Scientist: A phenylalanine on a target loop sits between the heavy chain (HC) and light chain (LC) of this antibody Fv. The target is a bacterial DUF6883 domain-containing protein.

Its sequence is: MKLPKDAVISQDKLLRYLLLPREENDKARFLALAGYTLANWEVLEYDLRQLIAKREVSGVEASPFGTKYEVRGSLTGPNGKVLHVVTVWIKLEATGETRFVTLFPDREVAR

The starting design, numbered sequentially along each chain, is: VH: QITLKESGPTLVKPTQTLTLTCTFSGFSLATSYVGASWIRQPPGKALEWLASIASDGQKFYNPSLKSRLTVTKDTSKNQVVLTMTNMDPVDTATYYCARVGEIGFDYWGQGTLVTVSS VL: DIQMTQSPSSLSTSVGDRVTITCRASQDILDFLAWYQQKPGKAPKLLIYDVFILQSGVASRFSGSGSGTDFTFTISSLQPEDVATYFCQQYFGSTITFGQGTKLEIK

The predicted pose of the binder on its target:
Amino acid sequence: MKLPKDAVISQDKLLRYLLLPREENDKARFLALAGYTLANWEVLEYDLRQLIAKREVSGVEASPFGTKYEVRGSLTGPNGKVLHVVTVWIKLEATGETRFVTLFPDREVAR
Amino acid sequence: QITLKESGPTLVKPTQTLTLTCTFSGFSLATSYVGASWIRQPPGKALEWLASIASDGQKFYNPSLKSRLTVTKDTSKNQVVLTMTNMDPVDTATYYCARVGEIGFDYWGQGTLVTVSS
Amino acid sequence: DIQMTQSPSSLSTSVGDRVTITCRASQDILDFLAWYQQKPGKAPKLLIYDVFILQSGVASRFSGSGSGTDFTFTISSLQPEDVATYFCQQYFGSTITFGQGTKLEIK
Repeated sequence: MKLPKDAVISQDKLLRYLLLPREENDKARFLALAGYTLANWEVLEYDLRQLIAKREVSGVEASPFGTKYEVRGSLTGPNGKVLHVVTVWIKLEATGETRFVTLFPDREVAR
Repeated sequence: QITLKESGPTLVKPTQTLTLTCTFSGFSLATSYVGASWIRQPPGKALEWLASIASDGQKFYNPSLKSRLTVTKDTSKNQVVLTMTNMDPVDTATYYCARVGEIGFDYWGQGTLVTVSS
Repeated sequence: DIQMTQSPSSLSTSVGDRVTITCRASQDILDFLAWYQQKPGKAPKLLIYDVFILQSGVASRFSGSGSGTDFTFTISSLQPEDVATYFCQQYFGSTITFGQGTKLEIK
């Protein structure tokens, strides 16, 4: 099963959360390893859409607010470095819209 | 003008079964994609989620209370119903119904105080 | 079951002061966290969801931050109408839990 390619990725999630350059922003530091920055934020949006286009859902959990999905895969960033990620998405109960929630490093990547 | 209203008994005796009804106005459960939830609050205490029913009829229960709870939906009456068995004085609380919005509980009823005493 | 612990349980401060309330989850809940305001005798009102996104119609003096297990709710400049009890709520799993609440008063 795959998520829809037109899933919503909020600009606030990219600009104010994932890529915001703060000293304590672990996600921004992680993504910067592959060259993702505020200046090229649209590349991250595109690469997240490509991830869900190529990879099947790896985890599903229903909740009162919607169904949550995990999609595991790789992001090849603007500088060519590969990051292994778990991405989390929700299909909202109220609207049926699927949207991006967060990502984090995939610590269970096998060789 | 979306509103939710809780109705049911305000006084029950220990061991009795409580049945509460949430009636929705201003939108239709039959044609909407929204879910509903029941949340209670003992006087002066924290909110406690009880149960939810999704637009597709999937049900979710607080695991510590699951054996006592049933949530159902009657879309022809625009209602969601909670049943809670074996009531005890510690279950005295204000009972709210709430709509599951895009994110979070966006509309709440006024709540109904249910007192459980001999 | 995911426990949500708020701190402090009550707070008394002056109009214009910065208010900070914290919420800690017993496990990683990512960004599945909301904040509610409840005035005496009223139902809760949703203020913030997804940690930092303000609900429509909510004043910009309210904000949220954090991720994972540690979350913060802030009122940048306390107003008289902000006297209320504030709750965090997780919606990470198939269950919903609330923090025990923080009662905010003006000196």

Colleague: That residue is target Phe65. The structures and effects discussed here are a model's predictions, plausible but unmeasured.

Scientist: The first trial is HC G35E + LC F52E. HC Gly35 grazes target Glu93, and LC Phe52 rests on target Tyr17. Does the pair make the binder less effective?

Colleague: Yes, far less effective, by prediction. No reliable bound arrangement emerges, so contacts cannot show which replacement is responsible.

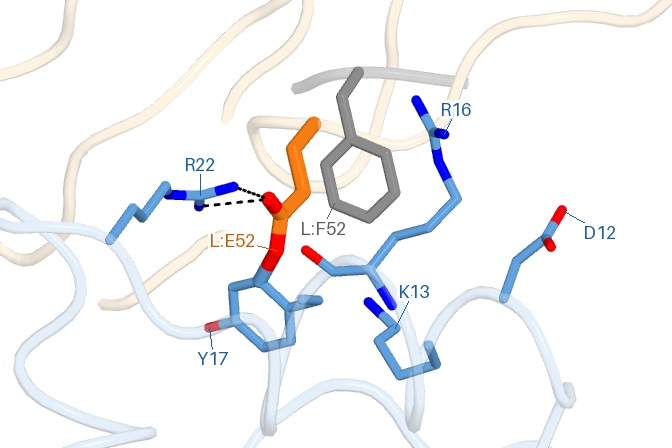
LC F52E is shown with the old side chain gray, the new one orange, and target Asp12, Lys13, Arg16, Tyr17 and Arg22 blue. Throughout, dashed lines are the polar contacts of just the one model drawn; the discussion ignores those that don't recur across predictions.

Scientist: LC Tyr91, in CDR-L3, lies against target Phe65. What's the likely effect of Y91Q?

Colleague: Likely no real change. Glutamine also meets Phe65, so the aromatic ring seems dispensable.

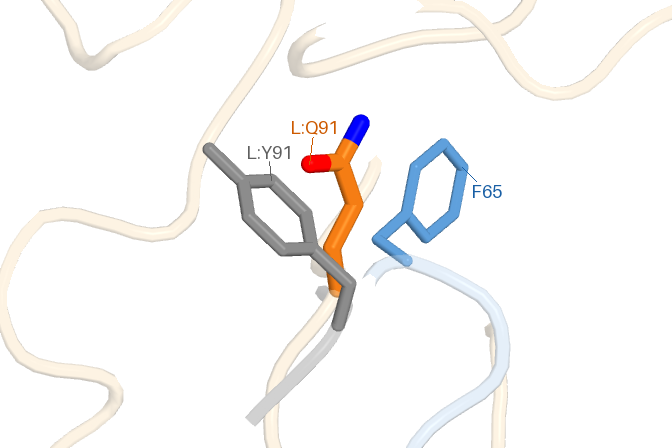
LC Y91Q is shown with target Phe65.

Scientist: LC Gly93 only brushes target Glu61, Ser63, Pro64 and Lys68. Does G93R push affinity up or down?

Colleague: Neither, the model suggests. Arginine forms a salt bridge with Glu61, and LC Tyr91 gains a backbone hydrogen bond to Lys68. The cost of immobilizing a flexible, well-hydrated side chain may cancel those gains. The starting design stays.

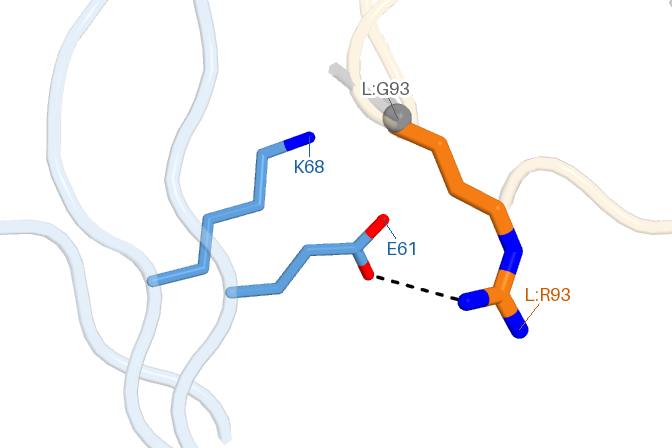
LC G93R is shown with target Glu61 and Lys68.

Scientist: HC Ile103, in CDR-H3, hardly reaches target Phe65 and Arg99. Does I103L make the binder stick better?

Colleague: Yes, predicted binding improves greatly. Leucine settles against Leu92 on a target strand. It branches farther from the backbone than isoleucine, which probably lets the same hydrophobic bulk fit better. This becomes the best design so far.

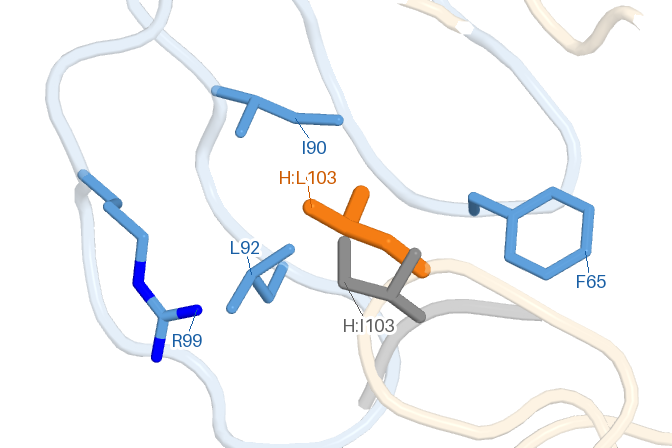
HC I103L is shown with target Phe65, Ile90, Leu92 and Arg99.

Scientist: On that background, does LC Y91E, replacing the tyrosine against target Phe65, weaken binding?

Colleague: No, predicted binding strengthens, and the replacement is kept. Glutamate still touches Phe65, and both it and LC Gly93 gain backbone hydrogen bonds to target Lys68. LC Asp31 also comes against target Thr102. Perhaps the loop sits more comfortably, though glutamine's earlier neutral result suggests that removing the ring is not enough.

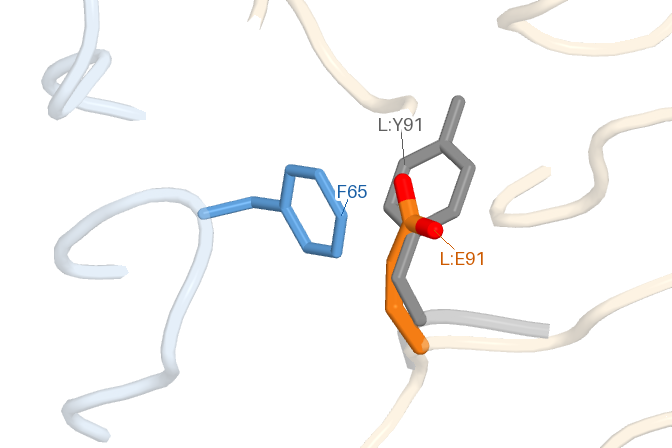
LC Y91E is shown with target Phe65.

Scientist: What's the likely effect of LC E91S, given that glutamate's contacts with target Phe65 and Lys68?

Colleague: Likely little change. Serine keeps the Phe65 contact, while the backbone bonds from LC positions 91 and 93 to Lys68 disappear. Neither those bonds nor the negative charge seems essential, leaving glutamate's advantage over tyrosine unexplained. Glutamate stays.

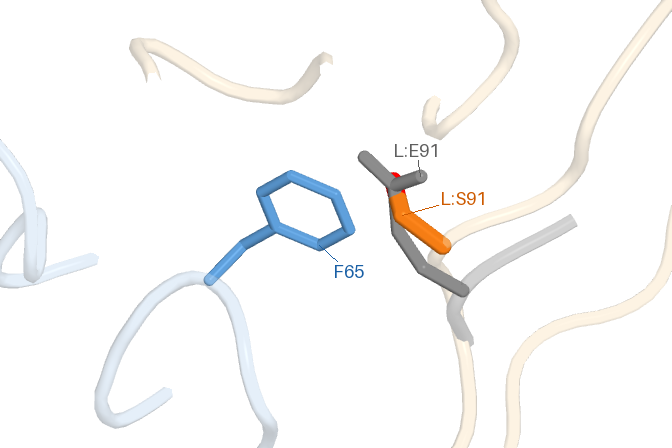
LC E91S is shown with target Phe65.

Scientist: HC Phe60, in CDR-H2, covers target Ala62, Ser63 and Pro64. LC Ser94 skims those and target Glu61. Which way does HC F60L + LC S94T move affinity?

Colleague: Down, in the prediction. Leucine loses Ala62, and LC Asp31 no longer rests against target Thr102. Threonine meets Glu61, HC Trp49 reaches Pro64 and LC Ser67 reaches target Tyr17, without compensating. The broad ring may cover this stretch better, but neither replacement is tested alone.

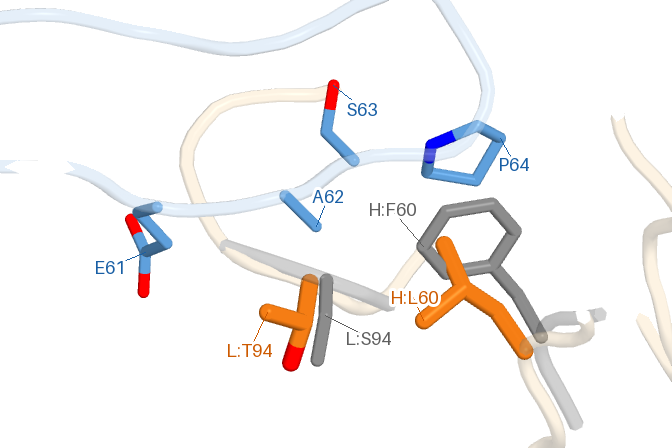
HC F60L + LC S94T is shown with target Glu61, Ala62, Ser63 and Pro64.

Scientist: In the best design so far, HC Gly35 makes a backbone hydrogen bond to target Glu93, and LC Leu30 nestles against target Val88, Thr102 and Phe104. Does HC G35L + LC L30N improve binding?

Colleague: No, predicted binding is far worse. HC Leu35 touches target Pro64 and loses the Glu93 bond. HC Val100 also loses Glu93, although HC Leu103 gains target Phe65. The asparagine only skirts the patch that leucine covered. Crowding in CDR-H1 and a polar group facing mostly hydrophobic strands could each contribute.

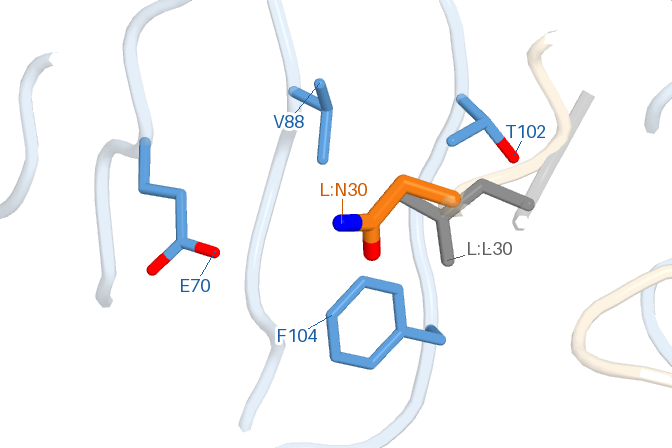
LC L30N is shown with target Glu70, Val88, Thr102 and Phe104.

Scientist: LC Phe52, in CDR-L2, now spans target Asp12, Lys13, Arg16 and Tyr17. Does F52V make the binder less effective?

Colleague: Yes, less effective in the model. Valine retains only Tyr17. LC Asp50 and Ile53 close against Lys13, and LC Ser67 against Tyr17, but apparently cannot replace a wide ring lying along the helix.

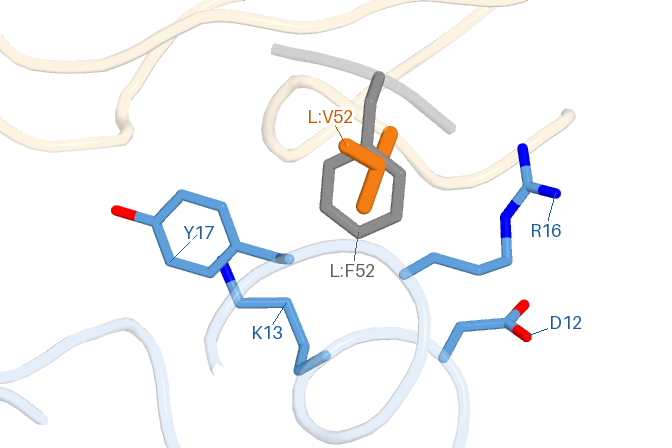
LC F52V is shown with target Asp12, Lys13, Arg16 and Tyr17.

Scientist: HC Thr31 has no lasting target contact. LC Asp31 forms a salt bridge with target Lys13, and touches and hydrogen-bonds to target Tyr17 and Thr102. What's the likely effect of HC T31A + LC D31S?

Colleague: Likely a gain in predicted binding, and both carry forward. Alanine makes no steady contact either. Serine hydrogen-bonds to Lys13 and lies against Tyr17, which framework LC Ser67 now also touches. A small neutral group may be cheaper to bury than aspartate, but the credit belongs to the pair.

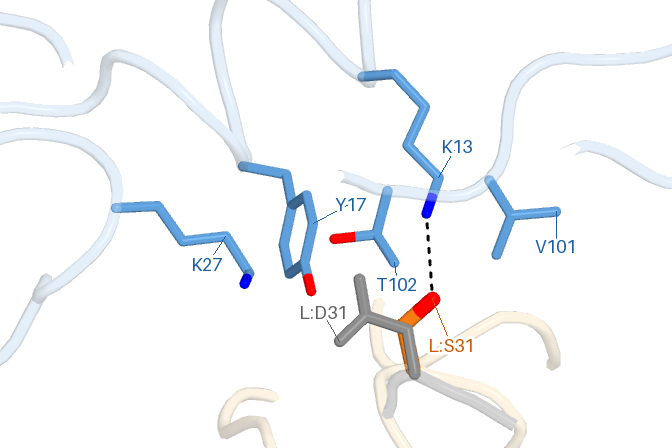
LC D31S is shown with target Lys13, Tyr17, Lys27, Val101 and Thr102.

Scientist: HC G35A + LC S31Y replaces the glycine bonded to target Glu93 and the serine at target Lys13 and Tyr17. Does affinity go up or down?

Colleague: Sharply down, as modelled. Alanine touches Glu93 without the backbone bond. Tyrosine meets target Tyr17, Val101 and Thr102 but drops the Lys13 bond. Nearby, LC Leu30, Phe32 and Ser67 lose target Phe104, Val88 and Tyr17 respectively, while HC Trp49 gains target Pro64. Extra bulk at either position may displace its neighbors.

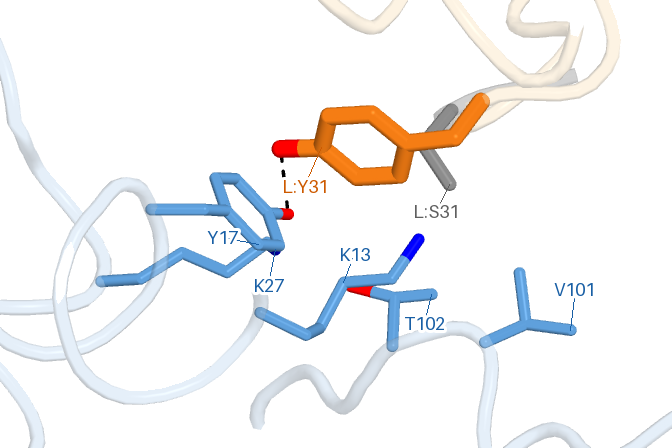
LC S31Y is shown with target Lys13, Tyr17, Lys27, Val101 and Thr102.

Scientist: HC Phe105 leans on target Phe65, and LC Phe92 grazes target Lys68. Does HC F105W + LC F92V make the binder stick better?

Colleague: No, predicted binding stays roughly level. Tryptophan keeps the Phe65 contact, valine makes a backbone hydrogen bond to Lys68, and HC Trp49 reaches target Pro64. Both positions may be tolerant, unless opposing effects cancel. Neither replacement is kept.

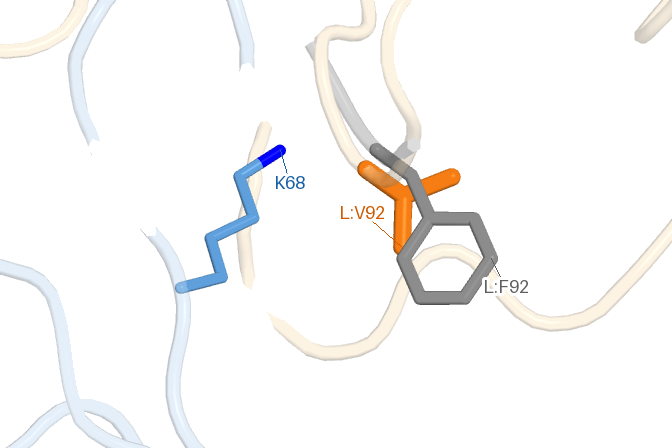
LC F92V is shown with target Lys68.

Scientist: HC Ala54, in CDR-H2, scarcely meets target Glu93. Does A54N weaken binding?

Colleague: No, it is predicted to be about as effective. Asparagine hydrogen-bonds to the backbone of target Ser63 and Pro64 and touches Pro64 and Glu93. Those bonds may merely replace bonds to water. Alanine stays.

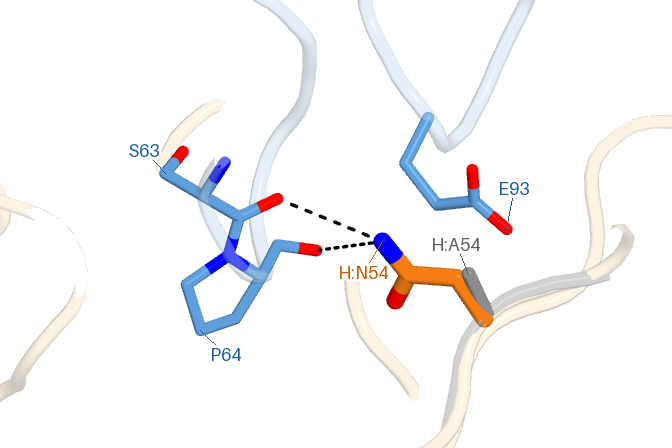
HC A54N is shown with target Ser63, Pro64 and Glu93.

Scientist: HC Ser55 holds target Glu93 through backbone and side-chain hydrogen bonds. What's the likely effect of S55P?

Colleague: A large loss in predicted binding. Proline touches Glu93 but has neither an amide hydrogen nor a hydroxyl to offer it. HC Gly35 loses its Glu93 bond too, HC Tyr33 leaves target Thr95 and Gly96, and the negative HC Asp56 ends up near Glu93. The grip on this whole target loop seems to loosen.

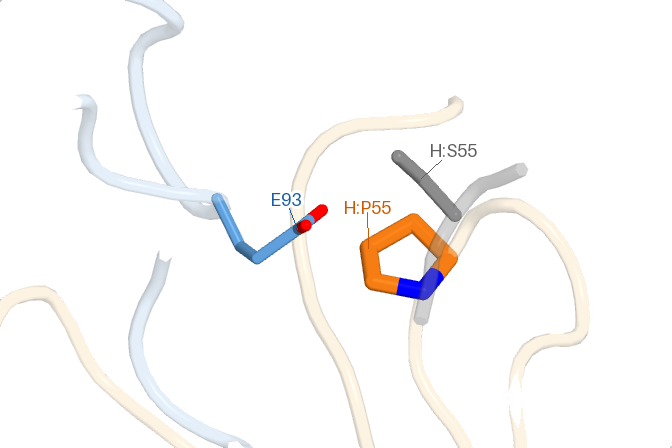
HC S55P is shown with target Glu93.

Scientist: Returning to HC Ala54 and its faint contact with target Glu93, does A54R push affinity up or down?

Colleague: Neither direction, by prediction. Arginine forms a salt bridge with Glu93, hydrogen-bonds to target Thr67 and the backbone of target Ser63 and Gly66, and lies against target Pro64. As with asparagine, shedding water and losing flexibility may offset the new contacts.

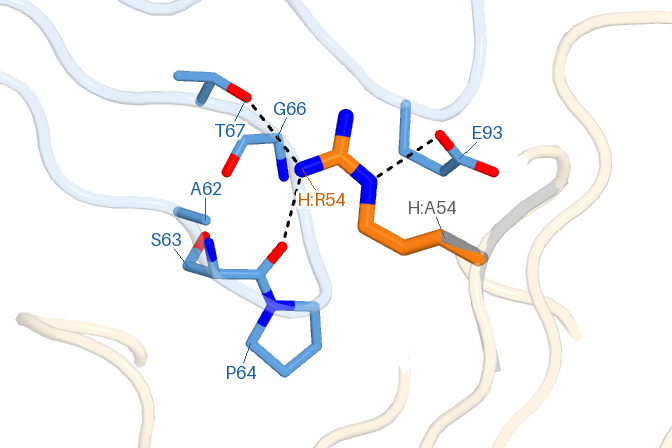
HC A54R is shown with target Ala62, Ser63, Pro64, Gly66, Thr67 and Glu93.

Scientist: Which design ranks best overall?

Colleague: The one with HC T31A + HC I103L + LC D31S + LC Y91E. It is predicted to bind far better than the start, with a confidently modelled interface.

Its sequence is: VH: QITLKESGPTLVKPTQTLTLTCTFSGFSLAASYVGASWIRQPPGKALEWLASIASDGQKFYNPSLKSRLTVTKDTSKNQVVLTMTNMDPVDTATYYCARVGELGFDYWGQGTLVTVSS VL: DIQMTQSPSSLSTSVGDRVTITCRASQDILSFLAWYQQKPGKAPKLLIYDVFILQSGVASRFSGSGSGTDFTFTISSLQPEDVATYFCQQEFGSTITFGQGTKLEIK

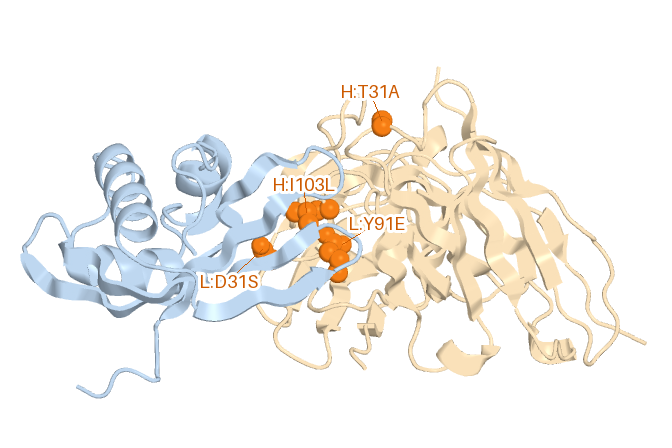
The final complex is shown with the target pale blue, the binder pale orange, and side chains that differ from the start as orange spheres.

Scientist: So what does this target want from a binder?

Colleague: The predictions favor well-fitted hydrophobic contacts. Leucine at HC 103, against target Leu92, gives the clearest gain. HC Phe60, Val100 and Phe105 and LC Ile96 surround target Pro64 and Phe65. LC Leu30 and Phe32 cover the strands around target Val88, and the helix prefers phenylalanine to valine at LC 52.

Among polar contacts, they favor HC Ser55 and Gly35 bonding to target Glu93, and LC Asp50 and a small LC Ser31 facing target Lys13. Glutamate or serine suits LC 91. The evidence for HC 35 and 60 and LC 30 and 31 comes only from paired replacements.

They argue against proline at HC 55 and, more tentatively, against any side chain at HC 35, bulk at LC 31 or a polar residue at LC 30. Extra salt bridges from HC 54 or LC 93 bring no predicted benefit.